Nanobody mutations against ComE operon protein 1

The target is ComE operon protein 1 from Eubacteriales, possibly a single domain of it. The site spans a set of strands, their adjoining loops and nearby helices, mixing hydrophobic side chains with many acidic ones. All structures and binding effects described here are computed, not measured.

Target sequence: MPVEIVIHVEGMVEKTLVFDQEPTVQMVIDELDVGHEAALECLNMTVVLSHEDHLYIQKKQEGLISLNKASKVELMEIKGIGEKRAEAIIAARPFSRLEDLLNVKGIGEKSYQNYRPYLCL

Starting nanobody: QVQLVESGGGPVEAGGSLRLSCAASGRTDSIYGMAWFRQAPGKEREFLSVLRLSDGSASIADSVKGRFTMSRDPAKITVYLQMNGLKPEDTAVYYCAAVFRRPSSYPGYNVYDLDWGQGTQVTVSS

A model of the two together, with the target as the first chain:
Amino acid sequence: MPVEIVIHVEGMVEKTLVFDQEPTVQMVIDELDVGHEAALECLNMTVVLSHEDHLYIQKKQEGLISLNKASKVELMEIKGIGEKRAEAIIAARPFSRLEDLLNVKGIGEKSYQNYRPYLCL
Amino acid sequence: QVQLVESGGGPVEAGGSLRLSCAASGRTDSIYGMAWFRQAPGKEREFLSVLRLSDGSASIADSVKGRFTMSRDPAKITVYLQMNGLKPEDTAVYYCAAVFRRPSSYPGYNVYDLDWGQGTQVTVSS
Repeated sequence: MPVEIVIHVEGMVEKTLVFDQEPTVQMVIDELDVGHEAALECLNMTVVLSHEDHLYIQKKQEGLISLNKASKVELMEIKGIGEKRAEAIIAARPFSRLEDLLNVKGIGEKSYQNYRPYLCL
Repeated sequence: QVQLVESGGGPVEAGGSLRLSCAASGRTDSIYGMAWFRQAPGKEREFLSVLRLSDGSASIADSVKGRFTMSRDPAKITVYLQMNGLKPEDTAVYYCAAVFRRPSSYPGYNVYDLDWGQGTQVTVSS
């Protein structure tokens, strides 16, 4: 039996989908009813997802901080992001998905979940 | 309209074994497959295995391959997760899921929805 591709969607939609081939972010979004309040501009729709990937769907709101473009000072406005962490984030740019923050030294699941409500790619 | 009941969880010593069961009832005629997941405290829900009901074929996540085996009762919609060599890090709530095929927006892709059971606690002591 071929390996199934499990995708965990979080945020504006909470759902687990299974694909028989690796989907793009766009394909996952097309299978959901995310609503007009979803900040789809915060996603890179062309990224190919792998088995067990999580996809966070941000809510449209003012003051979201760009993970790829924000200054060090702007990143540090997020509680828990100090100077060293902001520098590590900048050094790891560019990010293809918010979930890539988990690859930054010092950022674990708890920290990532605390930061993601304030972030856009 | 599908009810899933997990059973077989409980305390077990490290190195021990448990067999989890999941029985599906209600409108089961549209179930494509059955899956097992787990969720440890403070962690994300993790895929463990999926079994296709039409032919009984199963796949197992690499993290537990060699220790966990998924199987089915061919007479009814019941699947099992045999867990051997249990470790404290296997402590989690184990969830059964029914897998349903859905219409896909993309030719050549198949997409499936999951309906979840309530879960059964497995606690592995050192």

Numbering is sequential along each chain, without an antibody scheme. Mutations are always in the binder, and each mutant is compared with the baseline, the best design so far.

Is the binder improved by V99Y+S104T? It appears so: predicted binding strengthens. In CDR3, Val99 has no steady contact, whereas tyrosine reaches target Glu4 and Val18. Thr104 hydrogen-bonds to target Glu31, which serine only grazes, although binder Ser105 loses its bonds there. Either mutation could explain the gain, and both enter the baseline.

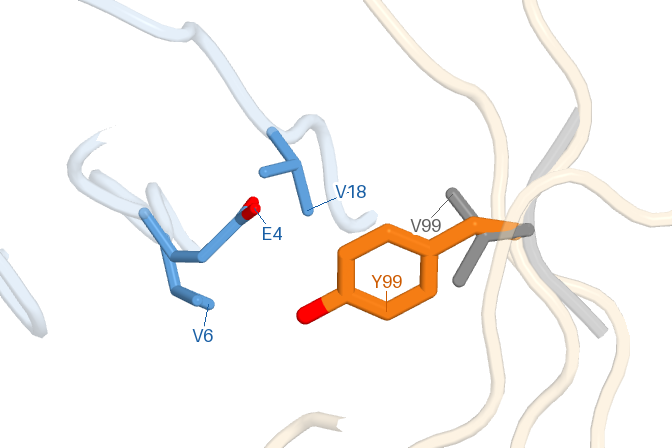
V99Y beside target Glu4, Val6 and Val18, with the old side chain gray, the new one orange and target residues blue. These views use one predicted model apiece and draw its polar contacts as dashes; the text goes by what most predictions agree on, which may be fewer bonds.

Would R52T+Y99P+T104N make the binder bind any differently? Yes, far more weakly, by prediction. No reliable pose emerges, so the new contacts are unknown. Removing the Tyr99 ring from target Glu4 and Val18 may matter, as may replacing Thr104 or CDR2's Arg52.

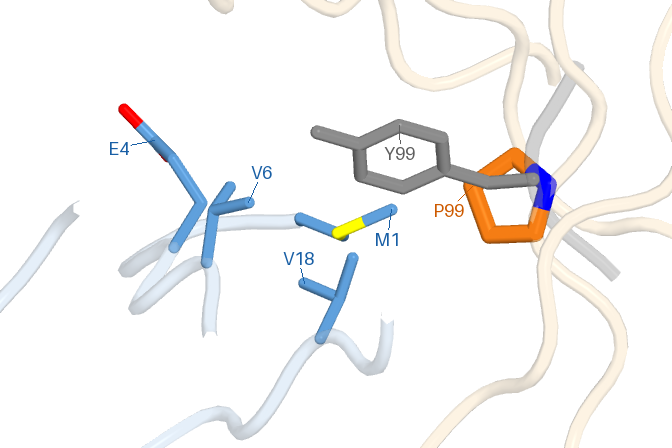
Y99P near target Met1, Glu4, Val6 and Val18.

Is S57P+G108R+V111P a neutral change? No, it is predicted to be highly detrimental, and the binder cannot be placed with confidence. In the baseline, Ser57 only brushes the target, but Gly108's backbone bonds to target Gln21, and Val111 rests on target Phe19 and Glu31. Stiffening CDR3 with proline or replacing its flexible glycine could distort the loop.

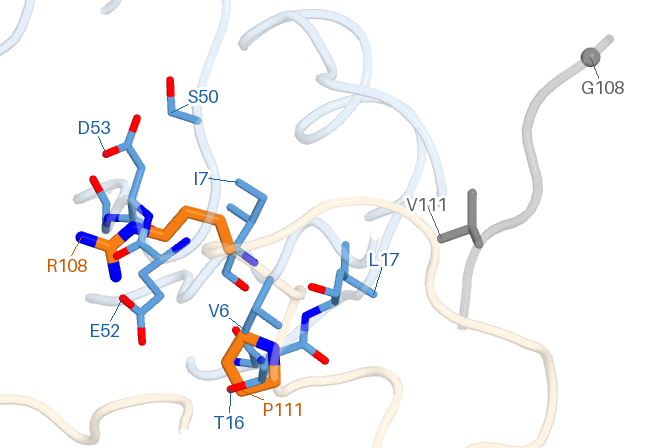
V111P and G108R laid onto the baseline's pose, with target residues including Lys15, Thr16, Leu17 and His54.

How would binding shift with R52Y+Y99F? It would probably weaken. Tyr52 settles against target Pro2, which arginine hardly reaches. Phe99 keeps target Val18 but loses Glu4, suggesting that the tyrosine hydroxyl suits this acidic neighbor, though position 52 may share the blame.

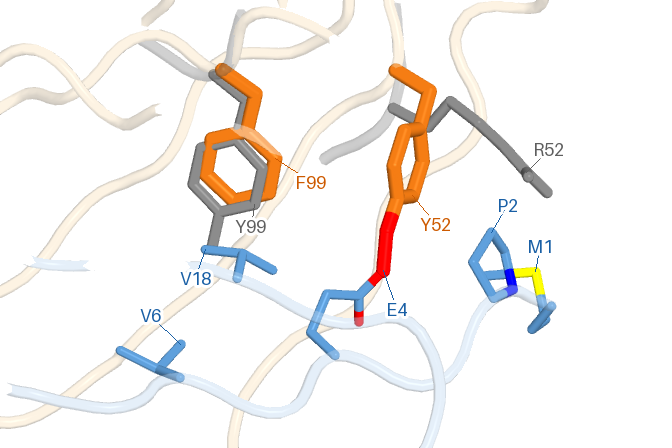
Y99F and R52Y near target Pro2, Glu4, Val6 and Val18.

Does S57N+S105T+Y106K improve the binder? It appears not; predicted binding worsens sharply. Asn57 makes no lasting contact, and Thr105 gains a backbone bond to target Glu31. Tyr106 lies against target Met27 and Asp30 and hydrogen-bonds to the latter, whereas lysine scarcely reaches Asp30. An opposite charge seems a poor substitute for that ring.

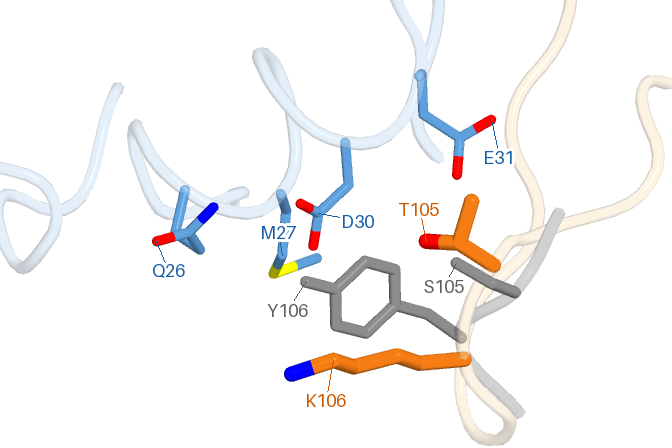
Y106K and S105T near target Gln26, Met27, Asp30 and Glu31.

Would A58L+Y109F+L114Y alter binding? Yes, the model has it much weaker. Leu58 loses alanine's faint touch on target Met1, and Phe109 retains tyrosine's packing on target Gln21 and Met27. Tyr114 keeps target Val18 but gives up Thr16, so it may fit the strand less well than leucine. The contacts do not clearly explain so large a drop.

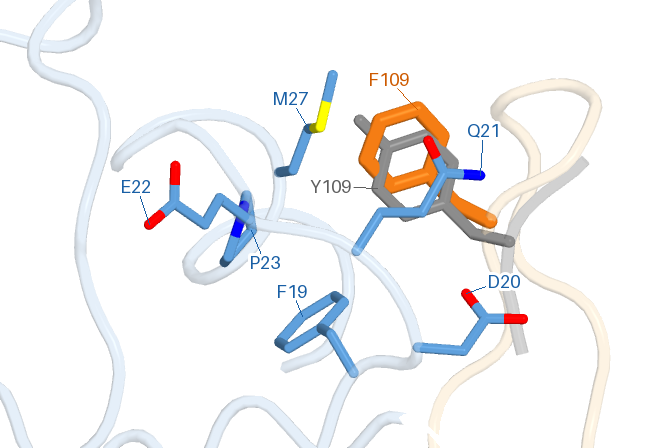
Y109F near target Phe19, Gln21 and Met27.

Is Y109R neutral for binding? No, it is predicted to be detrimental. Arginine still lies along target Gln21 and Met27 and adds hydrogen bonds to the backbone of Gln21 and Glu22. These contacts leave the decline unexplained, a reminder that extra bonds need not help.

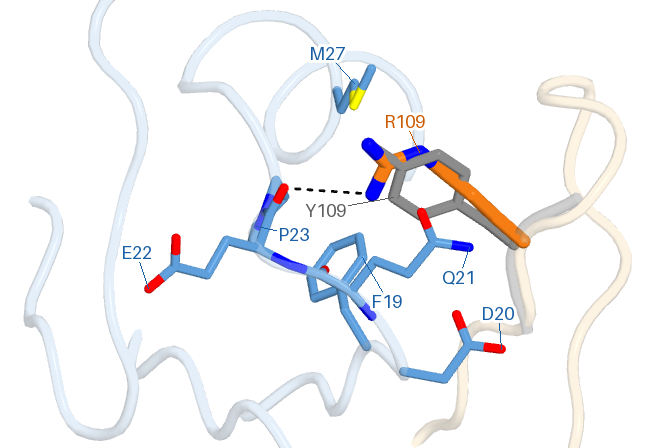
Y109R near target Gln21, Glu22 and Met27.

How would binding respond to Y109G? It would likely weaken greatly. Glycine abandons target Gln21 and Met27 and only skims Asp20, while neighboring Gly108 loses its backbone bond to Gln21. A substantial side chain here probably both covers the target and steadies the loop.

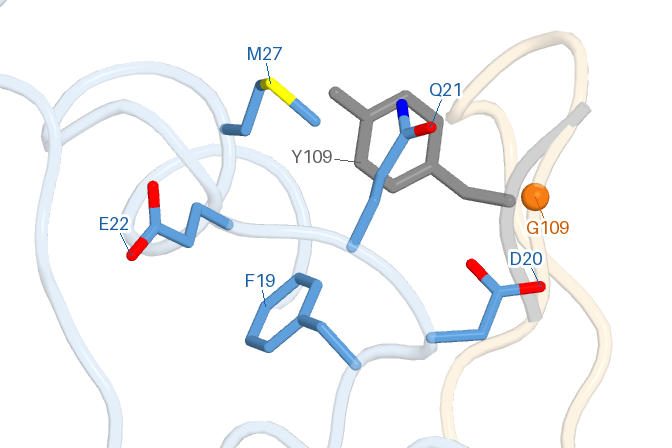
Y109G near target Asp20, Gln21 and Met27.

Is the binder improved by Y32R? The prediction says yes. In CDR1, Tyr32 has no stable contact, but arginine forms a salt bridge with target Glu4. Binder Arg52 also gains contact with target Val3, while Thr104 loses its bond to Glu31. A long, positive side chain evidently suits this acidic spot, and Y32R joins the baseline.

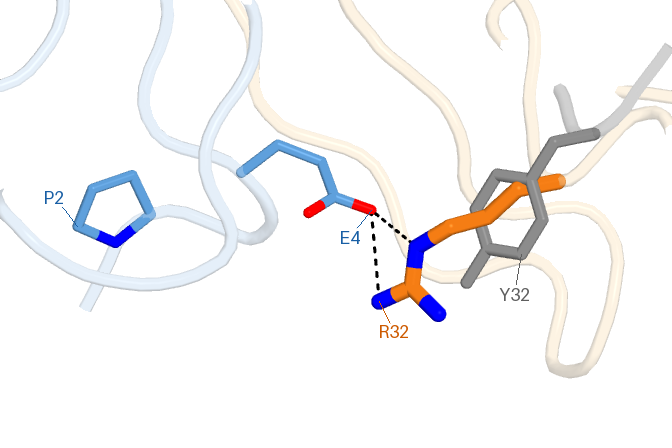
Y32R near target Pro2 and Glu4.

Would V50I+A58L+Y109R change how the binder binds? Yes, it is expected to bind more strongly. In CDR2, Ile50 keeps valine's contact with target Glu4 and extends to Val18, while Leu58 has no steady partner. Arg109 retains target Gln21 and Met27 and bonds to the Glu22 backbone, giving up the contacts with Phe19 and Glu31 that tyrosine makes in this baseline. Binder Thr104 regains its Glu31 bond. Since Y109R alone hurts the earlier baseline, added hydrophobic packing by Ile50 is a plausible but unproven cause. All three are carried forward.

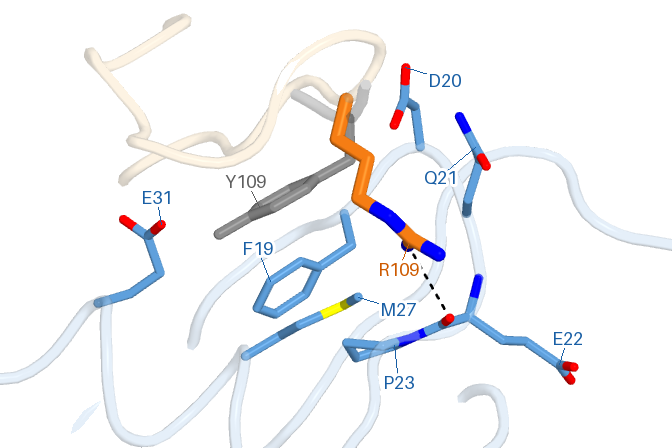
Y109R among target Phe19, Gln21, Glu22, Met27 and Glu31.

Is S59T+S105D a neutral change? No, modelled binding suffers. Position 59 stays at the fringe, near target His51. Asp105 loses serine's light contact with target Glu31, perhaps through repulsion between the acids. Framework Glu44 also loses its bonds to target Gln113 and Arg116.

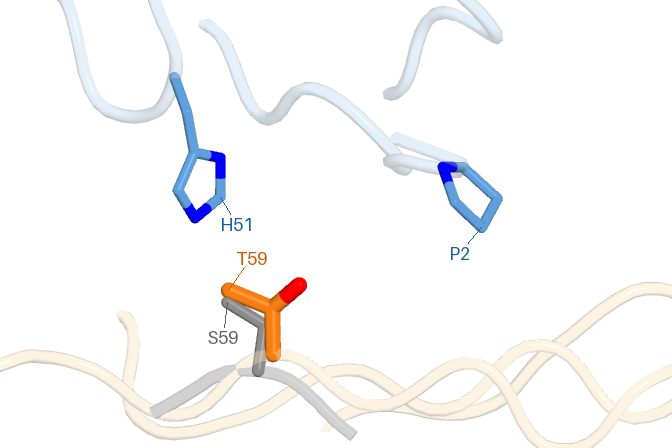
S59T near target Pro2 and His51.

How would binding shift with Y106L+R109N+L114S? It would probably weaken severely, and no dependable pose is found. The mutations shrink three CDR3 side chains: Tyr106 on target Met27 and Asp30, Arg109 on Gln21 and Met27, and Leu114 on Thr16, Leu17 and Val18. Their combined packing may be too much to lose.

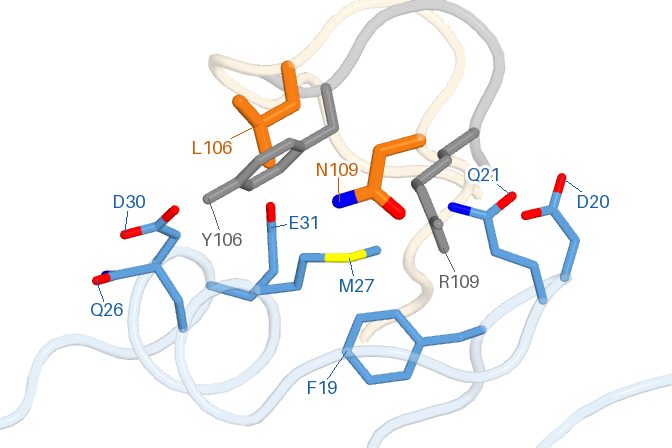
R109N and Y106L near target Gln21, Met27, Asp30 and Glu31.

Does G108Q+Y112M improve the binder? Apparently not; computed binding is far worse. Gln108 loses glycine's backbone bond to target Gln21. Met112 preserves tyrosine's backbone pairing and packing with target Val18 and spreads onto Phe19 and Asp20. New salt bridges elsewhere do not compensate. The loop may need glycine's flexibility, but neither mutation is tested alone.

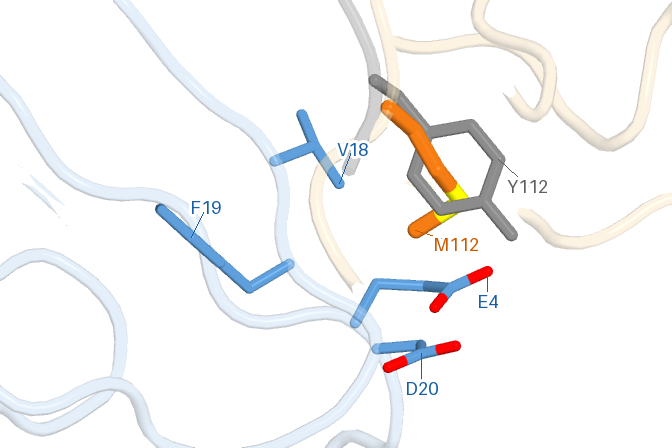
Y112M near target Glu4, Val18, Phe19 and Asp20.

Would V111Y make any difference to binding? Yes, it is predicted to be far weaker. Tyrosine keeps valine's contacts with target Phe19 and Glu31, reaches Leu17 and hydrogen-bonds to Lys15. However, binder Arg102 loses its salt bridge and hydrogen bond to Glu31, suggesting that the ring crowds out a more valuable interaction.

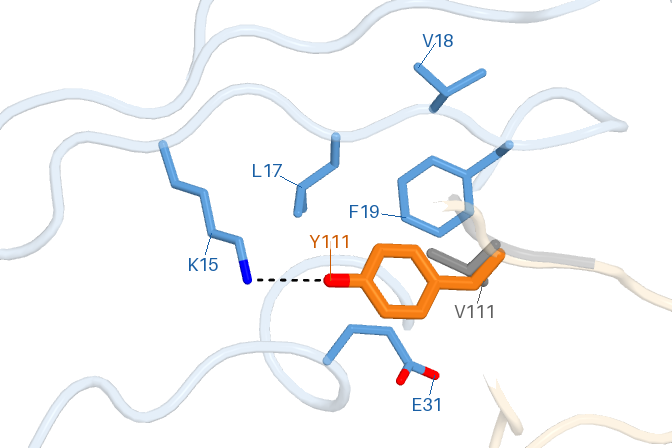
V111Y among target Lys15, Leu17, Phe19 and Glu31.

Is R52Y+R102F+Y106R neutral? No, it is predicted to be very damaging, leaving no credible pose. It removes the salt bridges that Arg52 now makes with target Glu4 and Arg102 with Glu31, along with Tyr106's ring on Met27 and Asp30. Any of these losses could contribute.

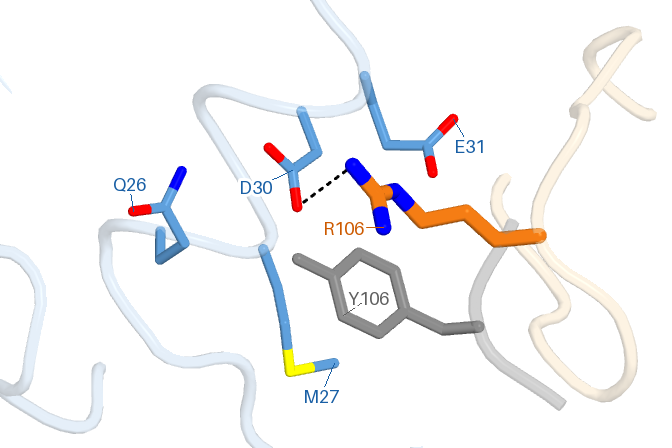
Y106R near target Gln26, Met27, Asp30 and Glu31.

How would binding respond to Y112W? It would likely weaken greatly. Like methionine, tryptophan keeps the backbone pairing with target Val18 and adds Phe19 and Asp20. Meanwhile, binder Arg102 loses its bond to the Glu31 backbone, and Leu114 leaves target Leu17. The larger ring may nudge CDR3 out of place.

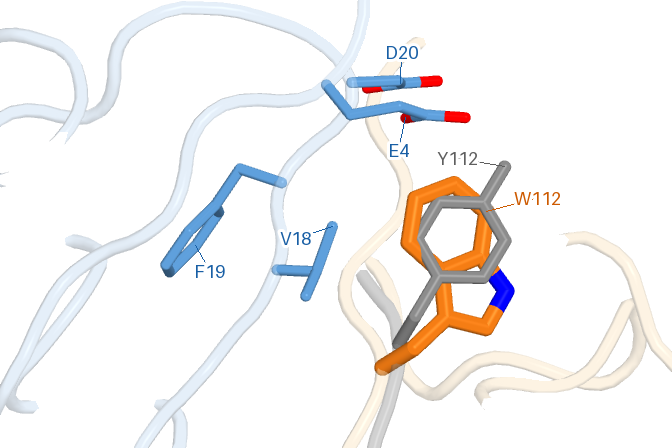
Y112W near target Glu4, Val18, Phe19 and Asp20.

The best design overall carries Y32R+V50I+A58L+V99Y+S104T+Y109R. It is predicted to bind far better than the start, with a confidently modelled interface.

Final sequence: QVQLVESGGGPVEAGGSLRLSCAASGRTDSIRGMAWFRQAPGKEREFLSILRLSDGSLSIADSVKGRFTMSRDPAKITVYLQMNGLKPEDTAVYYCAAYFRRPTSYPGRNVYDLDWGQGTQVTVSS

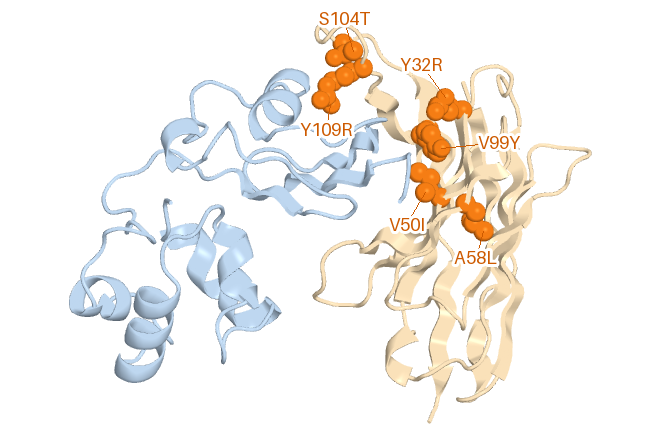
The final complex, with the target pale blue, the binder pale orange and the changed side chains as orange spheres.

The predictions favor a binder whose CDR3 pairs with the target backbone at Val18 and Asp20, through Tyr112 and Asn110, while framework Phe37 and Phe47 cover target Val6. Acidic groups appear to want positive or hydroxyl-bearing partners: binder Arg32, Arg52 and Tyr99 at target Glu4, Arg102 and Thr104 at Glu31, and Tyr106 at Asp30. Hydrophobic surface is matched by binder Ile50, Tyr99 and Leu114 at target Val18, a compact Val111 at Phe19, and a long or aromatic side chain at 109 over Met27, where arginine succeeds only alongside other changes.

They disfavor enlarging binder residues 111 or 112, even when contacts multiply, and stripping the side chain from 109. Less certainly, because the mutations come in groups, they argue against prolines in CDR3, an acid at 105, and replacing Arg102, Tyr106, Gly108 or Leu114.